User: What surface does this minibinder cover on its target, a cyclic phosphodiesterase-like protein from a Chthoniobacterales bacterium?

Target: MVAFWLMPAVHEAALLDSLVRRLVEEHSAPVFEPHLTLFAGKIAAQPALHALRTVRVRPLYELRVERIGYSDEFTKTFFIQFCHSAELQQLSDALSSSVSASGSYELNPHLSLLYKKLPRRTKAKLASVISVPFRQVNFDRLQVVAGNDHTAQGEDVASWKTLAVRRLNDTL

Starting binder: GAAALMPRLSERGRPLFRAILADPEAWFRYPLRQRRRLASQFENERQFREVERLARAELRRRRRAR

The two are predicted to dock like this:
């Protein structure tokens, strides 16, 4: 499994990483880099690396925070939900086309804060007391990550491996 | 300067200060209201203003070096 991640700009990333690490410590969960998944699938690494280098990108993606949410899905344990963005959808579609994916990926723009099986009421409590100090997040890097075919438990998250990173505002 | 301020920052404030110094240009593209929201990681207004002063000095240094 290979995924394309959009990465928060350094200032938001500093706060998001601190929040993630606190939640990880409090809940004995795996550490990870805060990210937004644009597209994921059964993709060979070389087509993904080529797509990373060649896809047309904006120099920055600014996404509005909609809410903090939770669910019973492990991959959406506790997360920031972003409003829909046509520009983001275009990037996701371009990546899918570049790697010749035959299925459609349903883009759901969110950034996970925690991956852990927890009682629903614990997640609801987290959502009621945790807030973030930004109304939008800037994203400025695109990253290719390899992982297991399914992300169902902490070992899957811990196994994520970055293959390459591209700065979006690389015009120099 | 930055070396003198860093030890006085809290564990929450230090990562943000490092990020601000790493990319002061991007930092100042945020409106002040947004910067103040992020600056809740600093202990008080005086500390925030010292961070902003040092960040502007770093930005000026980088622009001269271009």
């Amino acid at each position: 499994m290979v995924a394309f991640w959009l990465m928060p700009a350094v200032h938001e990333a500093a706060l998001l990483d601190s929040l993630v690490r606190r939640l990880v410590e409090e809940h004995s969960a795996p550490v990870f880099e805060p990210h937004l998944t644009l597209f994921a699938g059964k993709i060979a690494a070389q087509p993904a690396l080529h797509a990373l280098r060649t896809v047309r990108v904006r120099p920055l993606y600014e996404l509005r925070v909609e809410r903090i949410g939770y669910s019973d899905e492990f991959t959406k344990t506790f997360f920031i939900q972003f409003c829909h963005s046509a520009e983001l959808q275009q990037l996701s579609d371009a990546l899918s086309s570049s790697v010749s994916a035959s299925g459609s990926y349903e883009l759901n723009p969110h950034l996970s804060l925690l991956y852990k099986k927890l009682p629903r009421r614990t997640k609801a409590k987290l959502a009621s007391v945790i807030s973030v100090p930004f109304r939008q997040v800037n994203f400025d890097r695109l990253q290719v990550v390899a992982g297991n075919d399914h992300t169902a438990q902490g070992e899957d998250v811990a196994s994520w491996k970055t293959l390459a990173v591209r700065r979006l505002n690389d015009t120099l | 300067g930055a070396a003198a301020l860093m030890p006085r920052l809290s564990e929450r404030g230090r990562p943000l200060f490092r990020a601000i110094l790493a990319d002061p240009e991007a930092w100042f593209r945020y409106p002040l209201r947004q910067r103040r929201r992020l600056a809740s990681q600093f202990e008080n207004e005086r500390q925030f203003r010292e961070v902003e002063r040092l960040a502007r000095a770093e930005l000026r240094r980088r622009r001269r070096a271009r």

Expert: It covers a helix bearing the target's Val10, His11, Glu12 and Leu15, and a neighboring loop with Phe134 and Arg135, a patch that mixes hydrophobic and polar groups. The binder's second helix lies against the target helix, while its fourth reaches both helix and loop. All structures and outcomes here are computed rather than measured.

User: What happens on changing the binder's glutamine 41 to leucine?

Expert: Predicted affinity is lower, so the starting design stays. Gln41, in the fourth helix, rests against the target's Leu15. Leucine might seem a natural partner there, but the candidate cannot be placed reliably on the target. The position may need a polar tip.

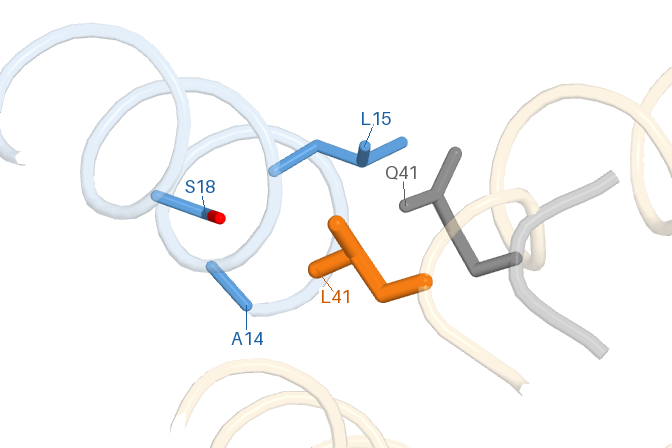
Glutamine 41 to leucine, with the old side chain gray, the new one orange, and the target's Ala14, Leu15 and Ser18 blue. In every panel, a dashed line is a polar contact in that particular model; only those that persist from model to model count as bonds in the text.

User: And alanine 19 to asparagine, in the binder's second helix?

Expert: That is expected to hurt badly and is dropped. Ala19 sits against the target's Val10 and His11, with a backbone hydrogen bond to His11. With asparagine, no dependable arrangement emerges, perhaps because so close an approach leaves little room for a larger side chain.

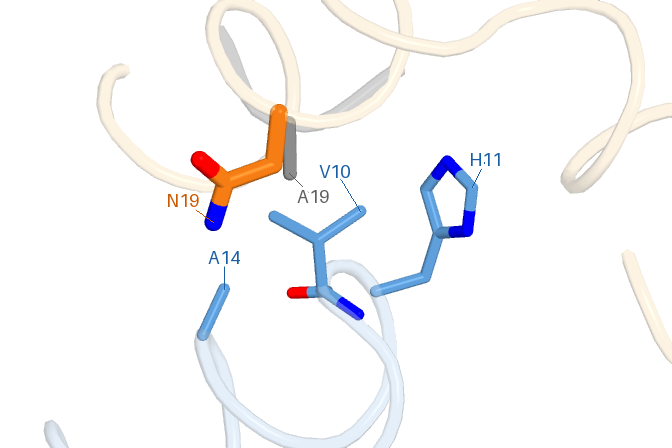
Alanine 19 to asparagine, overlaid on the earlier pose beside the target's Val10, His11 and Ala14.

User: What about leucine 16 to phenylalanine together with tyrosine 30 to phenylalanine?

Expert: The pair underperforms the starting design in silico, and neither is kept. The binder's Leu16, in the second helix, touches the target's His11 and Leu15. Its loop residue Tyr30 lies against the target's His11 and hydrogen-bonds to Glu12. The candidate's placement is uncertain, and either the added bulk at 16 or the missing hydroxyl at 30 could be responsible.

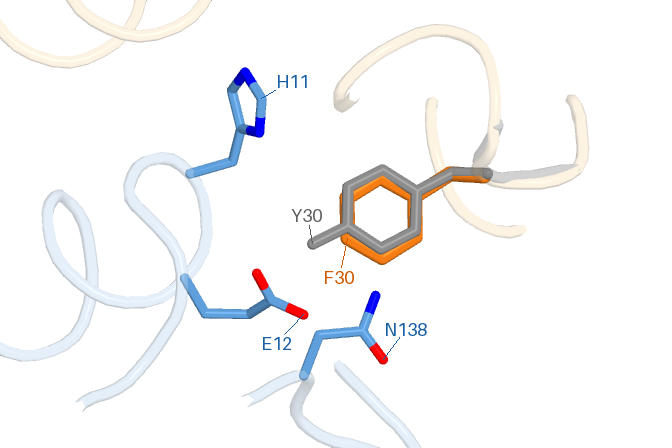
Tyrosine 30 to phenylalanine, overlaid on the earlier pose near the target's His11, Glu12 and Asn138.

User: How does leucine 38 to valine fare?

Expert: It is disfavored by the calculation, so leucine remains. From the binder's fourth helix, Leu38 meets the target's Leu15 and Phe134. Valine yields no trustworthy complex, and being shorter, it may fail to reach this hydrophobic surface.

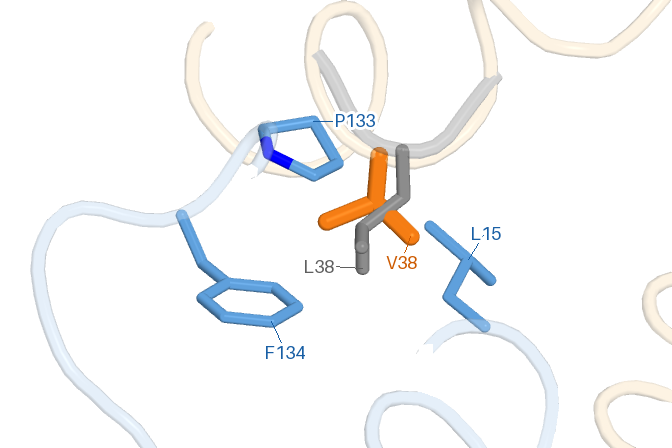
Leucine 38 to valine, overlaid on the earlier pose with the target's Leu15, Pro133 and Phe134.

User: Suppose a candidate combines proline 15 to isoleucine with tyrosine 30 to arginine.

Expert: Predicted affinity is much higher, making this the best design so far. In the binder's second helix, Pro15 only grazes the target's Ala14 and Ser18, whereas Ile15 settles against Ala14 and Leu15. Arg30 replaces tyrosine's hydrogen bond to the target's Glu12 with a salt bridge. Hydrophobic packing and charge pairing could both contribute, and this candidate cannot separate them.

The binder also shifts. Its Arg12 gains contacts with the target's Leu15, Ser131 and Pro133, while its Leu16 leaves the target's Leu15, and its Ala19 loses the target's Val10 and the hydrogen bond to His11.

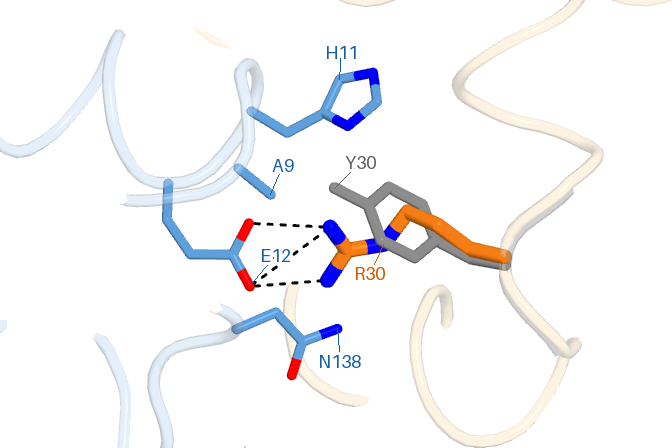
Tyrosine 30 to arginine, with the old binder overlaid on the new pose near the target's Ala9, His11, Glu12 and Asn138.

User: On that background, what does isoleucine 20 to leucine do?

Expert: It is predicted to weaken binding and is set aside. Ile20, in the second helix, hardly reaches the target's His11. Leucine makes fuller contact, and the binder's Ala19 and Asp23 gain backbone hydrogen bonds to that histidine. These apparent gains do not explain the result.

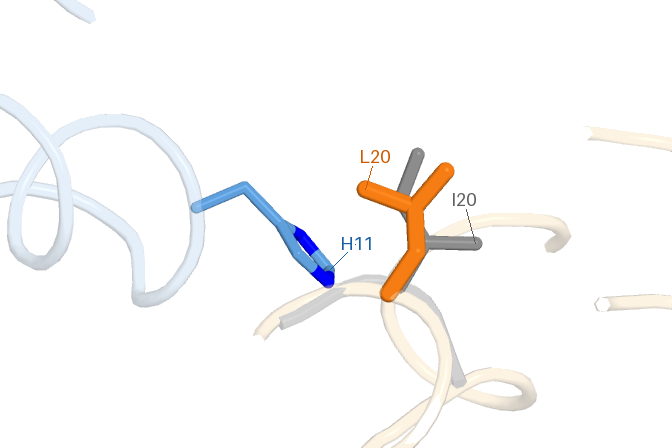
Isoleucine 20 to leucine beside the target's His11.

User: What about leucine 38 to methionine?

Expert: This is expected to help greatly, and it joins Ile15 and Arg30 in the best design so far. In the shifted pose, the binder's Leu38 touches the target's Glu12 and Phe134. Methionine keeps both, adds His11 and forms a hydrogen bond between its own backbone and that of the target's Pro133. Its longer, flexible chain plausibly fits better between helix and loop.

The binder's Leu16 and Ala19 also recover their lost contacts, while its Arg12 gives up its new ones.

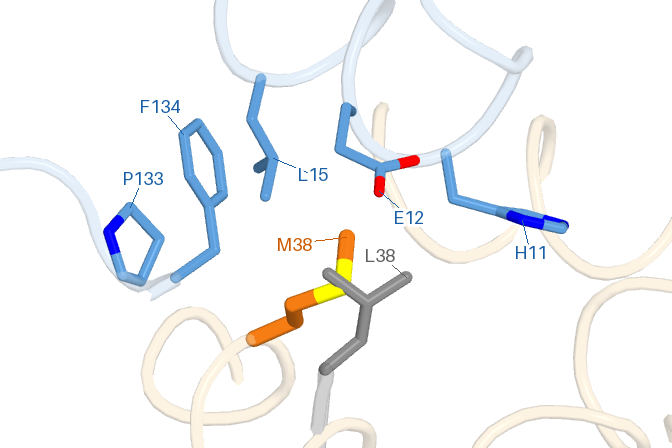
Leucine 38 to methionine among the target's His11, Glu12, Leu15, Pro133 and Phe134.

User: And leucine 16 to isoleucine with glutamine 41 to arginine?

Expert: The calculation disfavors this candidate, so neither change is carried forward. Ile16 keeps contact with the target's Leu15 and adds His11. Arg41 trades glutamine's packing against the target's Leu15 for a hydrogen bond to Ser131. That may be a poor exchange, but isoleucine's different shape could also be the cost.

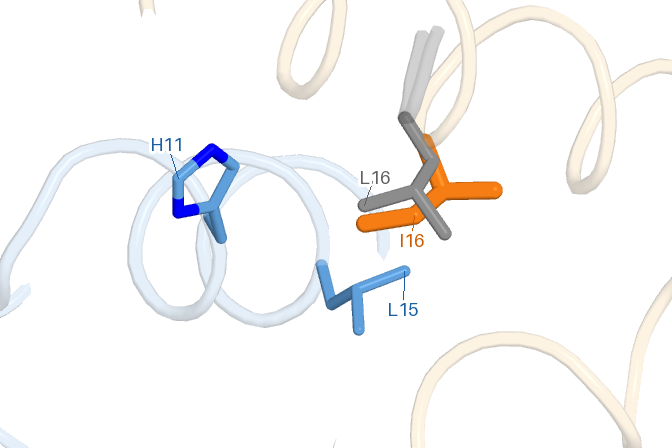
Leucine 16 to isoleucine beside the target's His11 and Leu15.

User: How does isoleucine 20 to valine compare?

Expert: It outperforms the best design so far in silico and takes its place. Both side chains merely brush the target's His11, though the binder's Gln41 now also meets the target's Pro133. Given the leucine result, a smaller residue here may let the rest of the binder settle more comfortably.

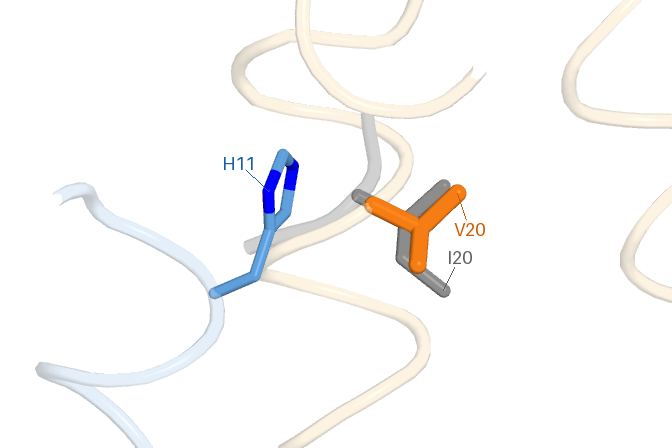
Isoleucine 20 to valine next to the target's His11.

User: What comes of aspartate 23 to histidine plus arginine 30 to glutamine?

Expert: Predicted affinity is far lower, and both are discarded. In the best design so far, these binder loop residues both hydrogen-bond to the target's His11, Asp23 through the backbone, and Arg30 pairs with the target's Glu12. The candidate sits differently, with His23 finding no consistent partner and Gln30 just skimming the target's Leu15. Losing the salt bridge is a plausible cause, though either change could matter.

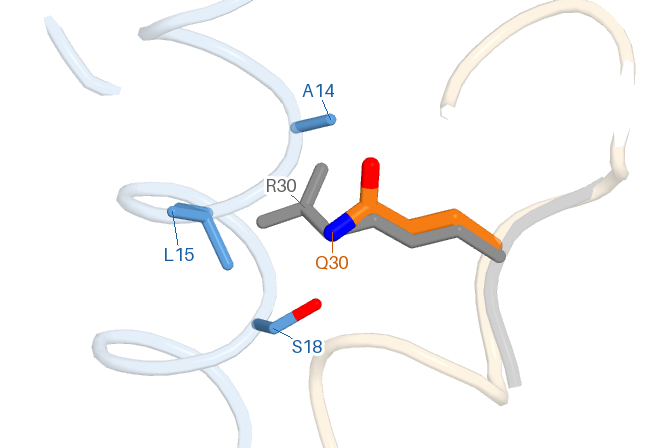
Arginine 30 to glutamine, with the old binder overlaid on the new pose by the target's Ala14, Leu15 and Ser18.

User: What does leucine 16 to threonine do?

Expert: It is predicted to weaken binding sharply, so Leu16 stays. Threonine, shorter and more polar, scarcely reaches the target's Leu15. The binder's Arg12 and Ile15 pick up that residue, but its Ala19 and Asp23 lose their hydrogen bonds to the target's His11. Leucine seems to help seat this whole stretch.

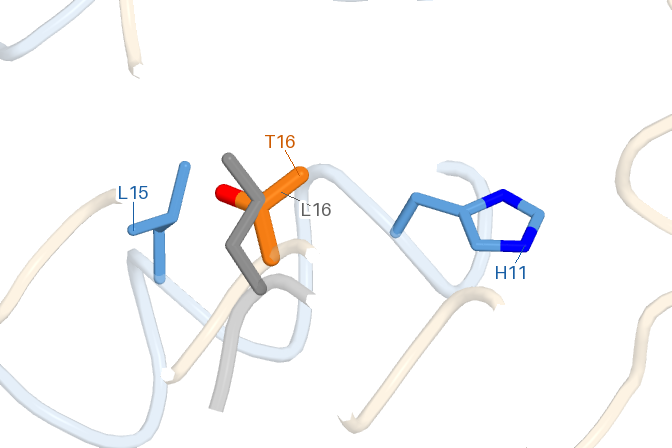
Leucine 16 to threonine near the target's His11 and Leu15.

User: And arginine 30 to leucine, alone?

Expert: It underperforms by a wide margin in silico and is not adopted. Leucine can supply neither the salt bridge to the target's Glu12 nor the hydrogen bond to His11, and no convincing complex appears. This single change supports the idea that arginine's charge and reach matter in their own right.

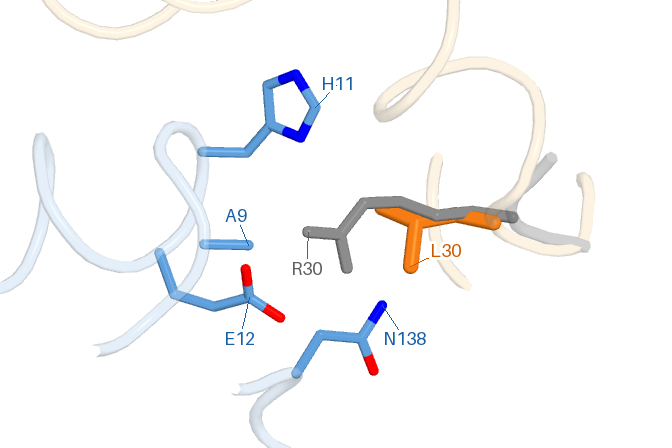
Arginine 30 to leucine, overlaid on the earlier pose with the target's Ala9, His11, Glu12 and Asn138.

User: How about glutamine 34 to threonine, in the binder's fourth helix?

Expert: Predicted affinity is about the same, and glutamine is retained. Gln34 hydrogen-bonds to the target's Glu62 and leans on Gln136, both in strands. Threonine hydrogen-bonds to Gln136 instead, which may offset small losses elsewhere: the binder's Met38 leaves the target's His11, and its Gln41 leaves the target's Pro133.

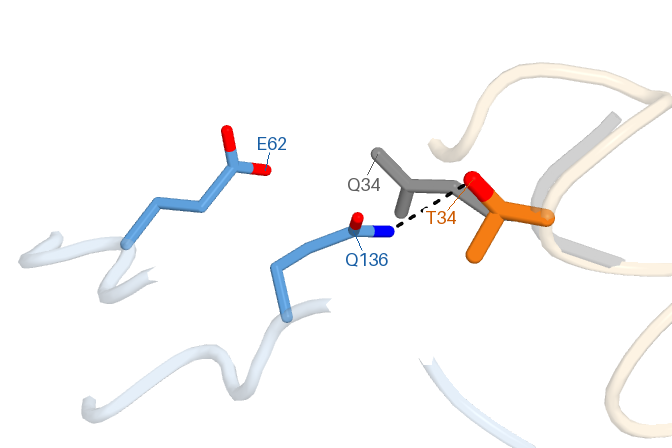
Glutamine 34 to threonine beside the target's Glu62 and Gln136.

User: What is the effect of glutamine 41 to glutamate?

Expert: The calculation is essentially indifferent, so Gln41 stays. Glutamate has nearly the same shape and lies against the same target residues, Leu15 and Pro133. The binder's Arg12 comes near the target's similarly charged Arg22, with no evident net penalty.

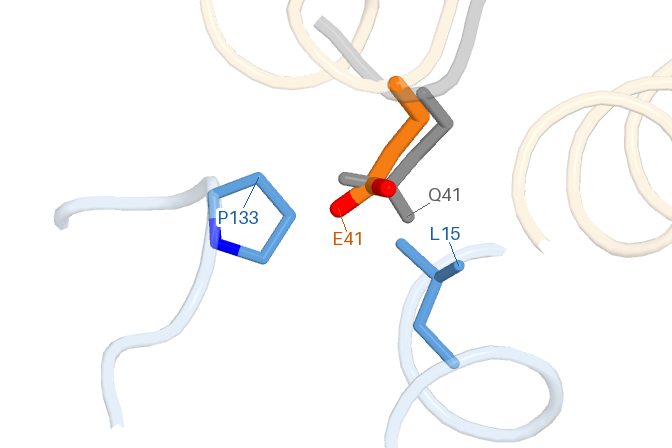
Glutamine 41 to glutamate with the target's Leu15 and Pro133.

User: And methionine 38 to serine?

Expert: This is expected to hurt severely, and methionine is kept. Met38 spans the target's His11, Glu12 and Phe134, whereas the serine candidate has no well-defined placement. As with valine, a short side chain probably leaves the space between helix and loop unfilled.

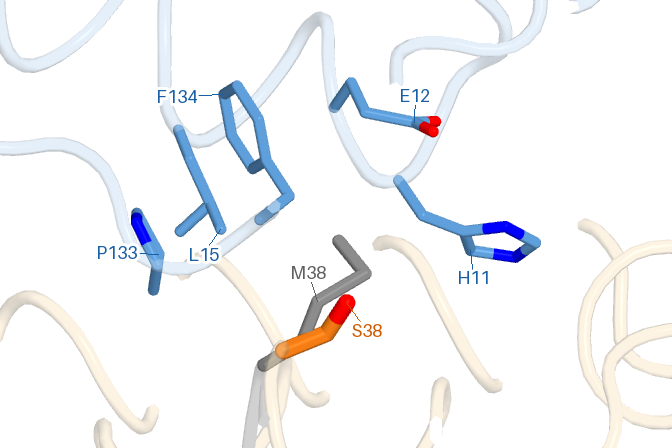
Methionine 38 to serine, overlaid on the earlier pose among the target's His11, Glu12, Leu15, Pro133 and Phe134.

User: What happens with glutamine 34 to arginine?

Expert: It is strongly disfavored by the calculation and goes no further. Arginine turns glutamine's hydrogen bond with the target's Glu62 into a salt bridge and also hydrogen-bonds to Gln136. These contacts look attractive and leave the loss unexplained.

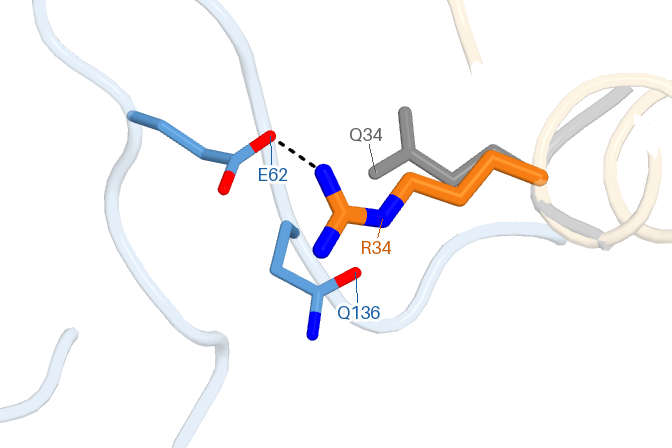
Glutamine 34 to arginine near the target's Glu62 and Gln136.

User: How does alanine 19 to valine fare?

Expert: Predicted affinity is much lower, so alanine remains. Valine still touches the target's Val10 and His11, but binder positions 19 and 23 lose their backbone hydrogen bonds to His11. The binder's Leu16 and Gln34 also lose contacts, while its Arg12 gains some. Together with asparagine, this suggests that extra bulk pushes the helix out of position.

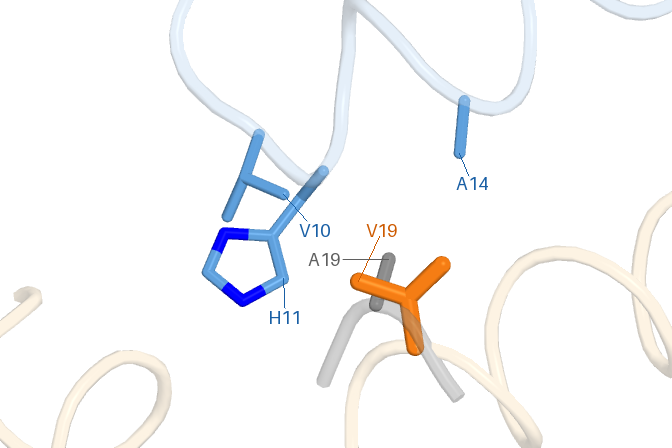
Alanine 19 to valine beside the target's Val10, His11 and Ala14.

User: Which design comes out best overall?

Expert: The one combining proline 15 to isoleucine, isoleucine 20 to valine, tyrosine 30 to arginine and leucine 38 to methionine. It far outperforms the start in silico, with a confidently modelled interface.

Final binder: GAAALMPRLSERGRILFRAVLADPEAWFRRPLRQRRRMASQFENERQFREVERLARAELRRRRRAR

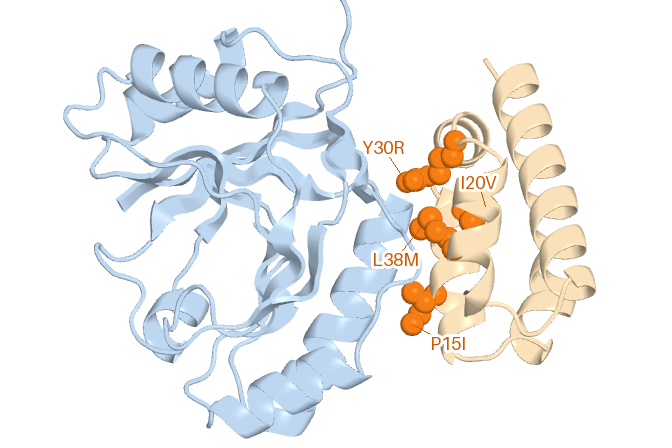
The final complex, with the target pale blue, the binder pale orange and the side chains that differ from the start as orange spheres.

User: What does this target want from a binder?

Expert: The predictions favor a binder that closely surrounds the target's His11 and Glu12. On the binder, that means a long, positive arginine at 30, a flexible, hydrophobic methionine at 38 and a small alanine at 19, supported by Asp23's backbone hydrogen bond and Trp27's packing against the histidine.

They also favor leucine at binder position 16 against the target's Leu15, a compact valine at 20, and glutamine or glutamate at 41. Glutamine or threonine serves at 34. Isoleucine at 15 meets the target's Ala14, though its own contribution is never isolated.

The calculations argue against enlarging binder position 19, shortening 38, or placing threonine at 16, leucine at 20, 30 or 41, or arginine at 34. Extra contacts, even a salt bridge, do not guarantee higher predicted affinity.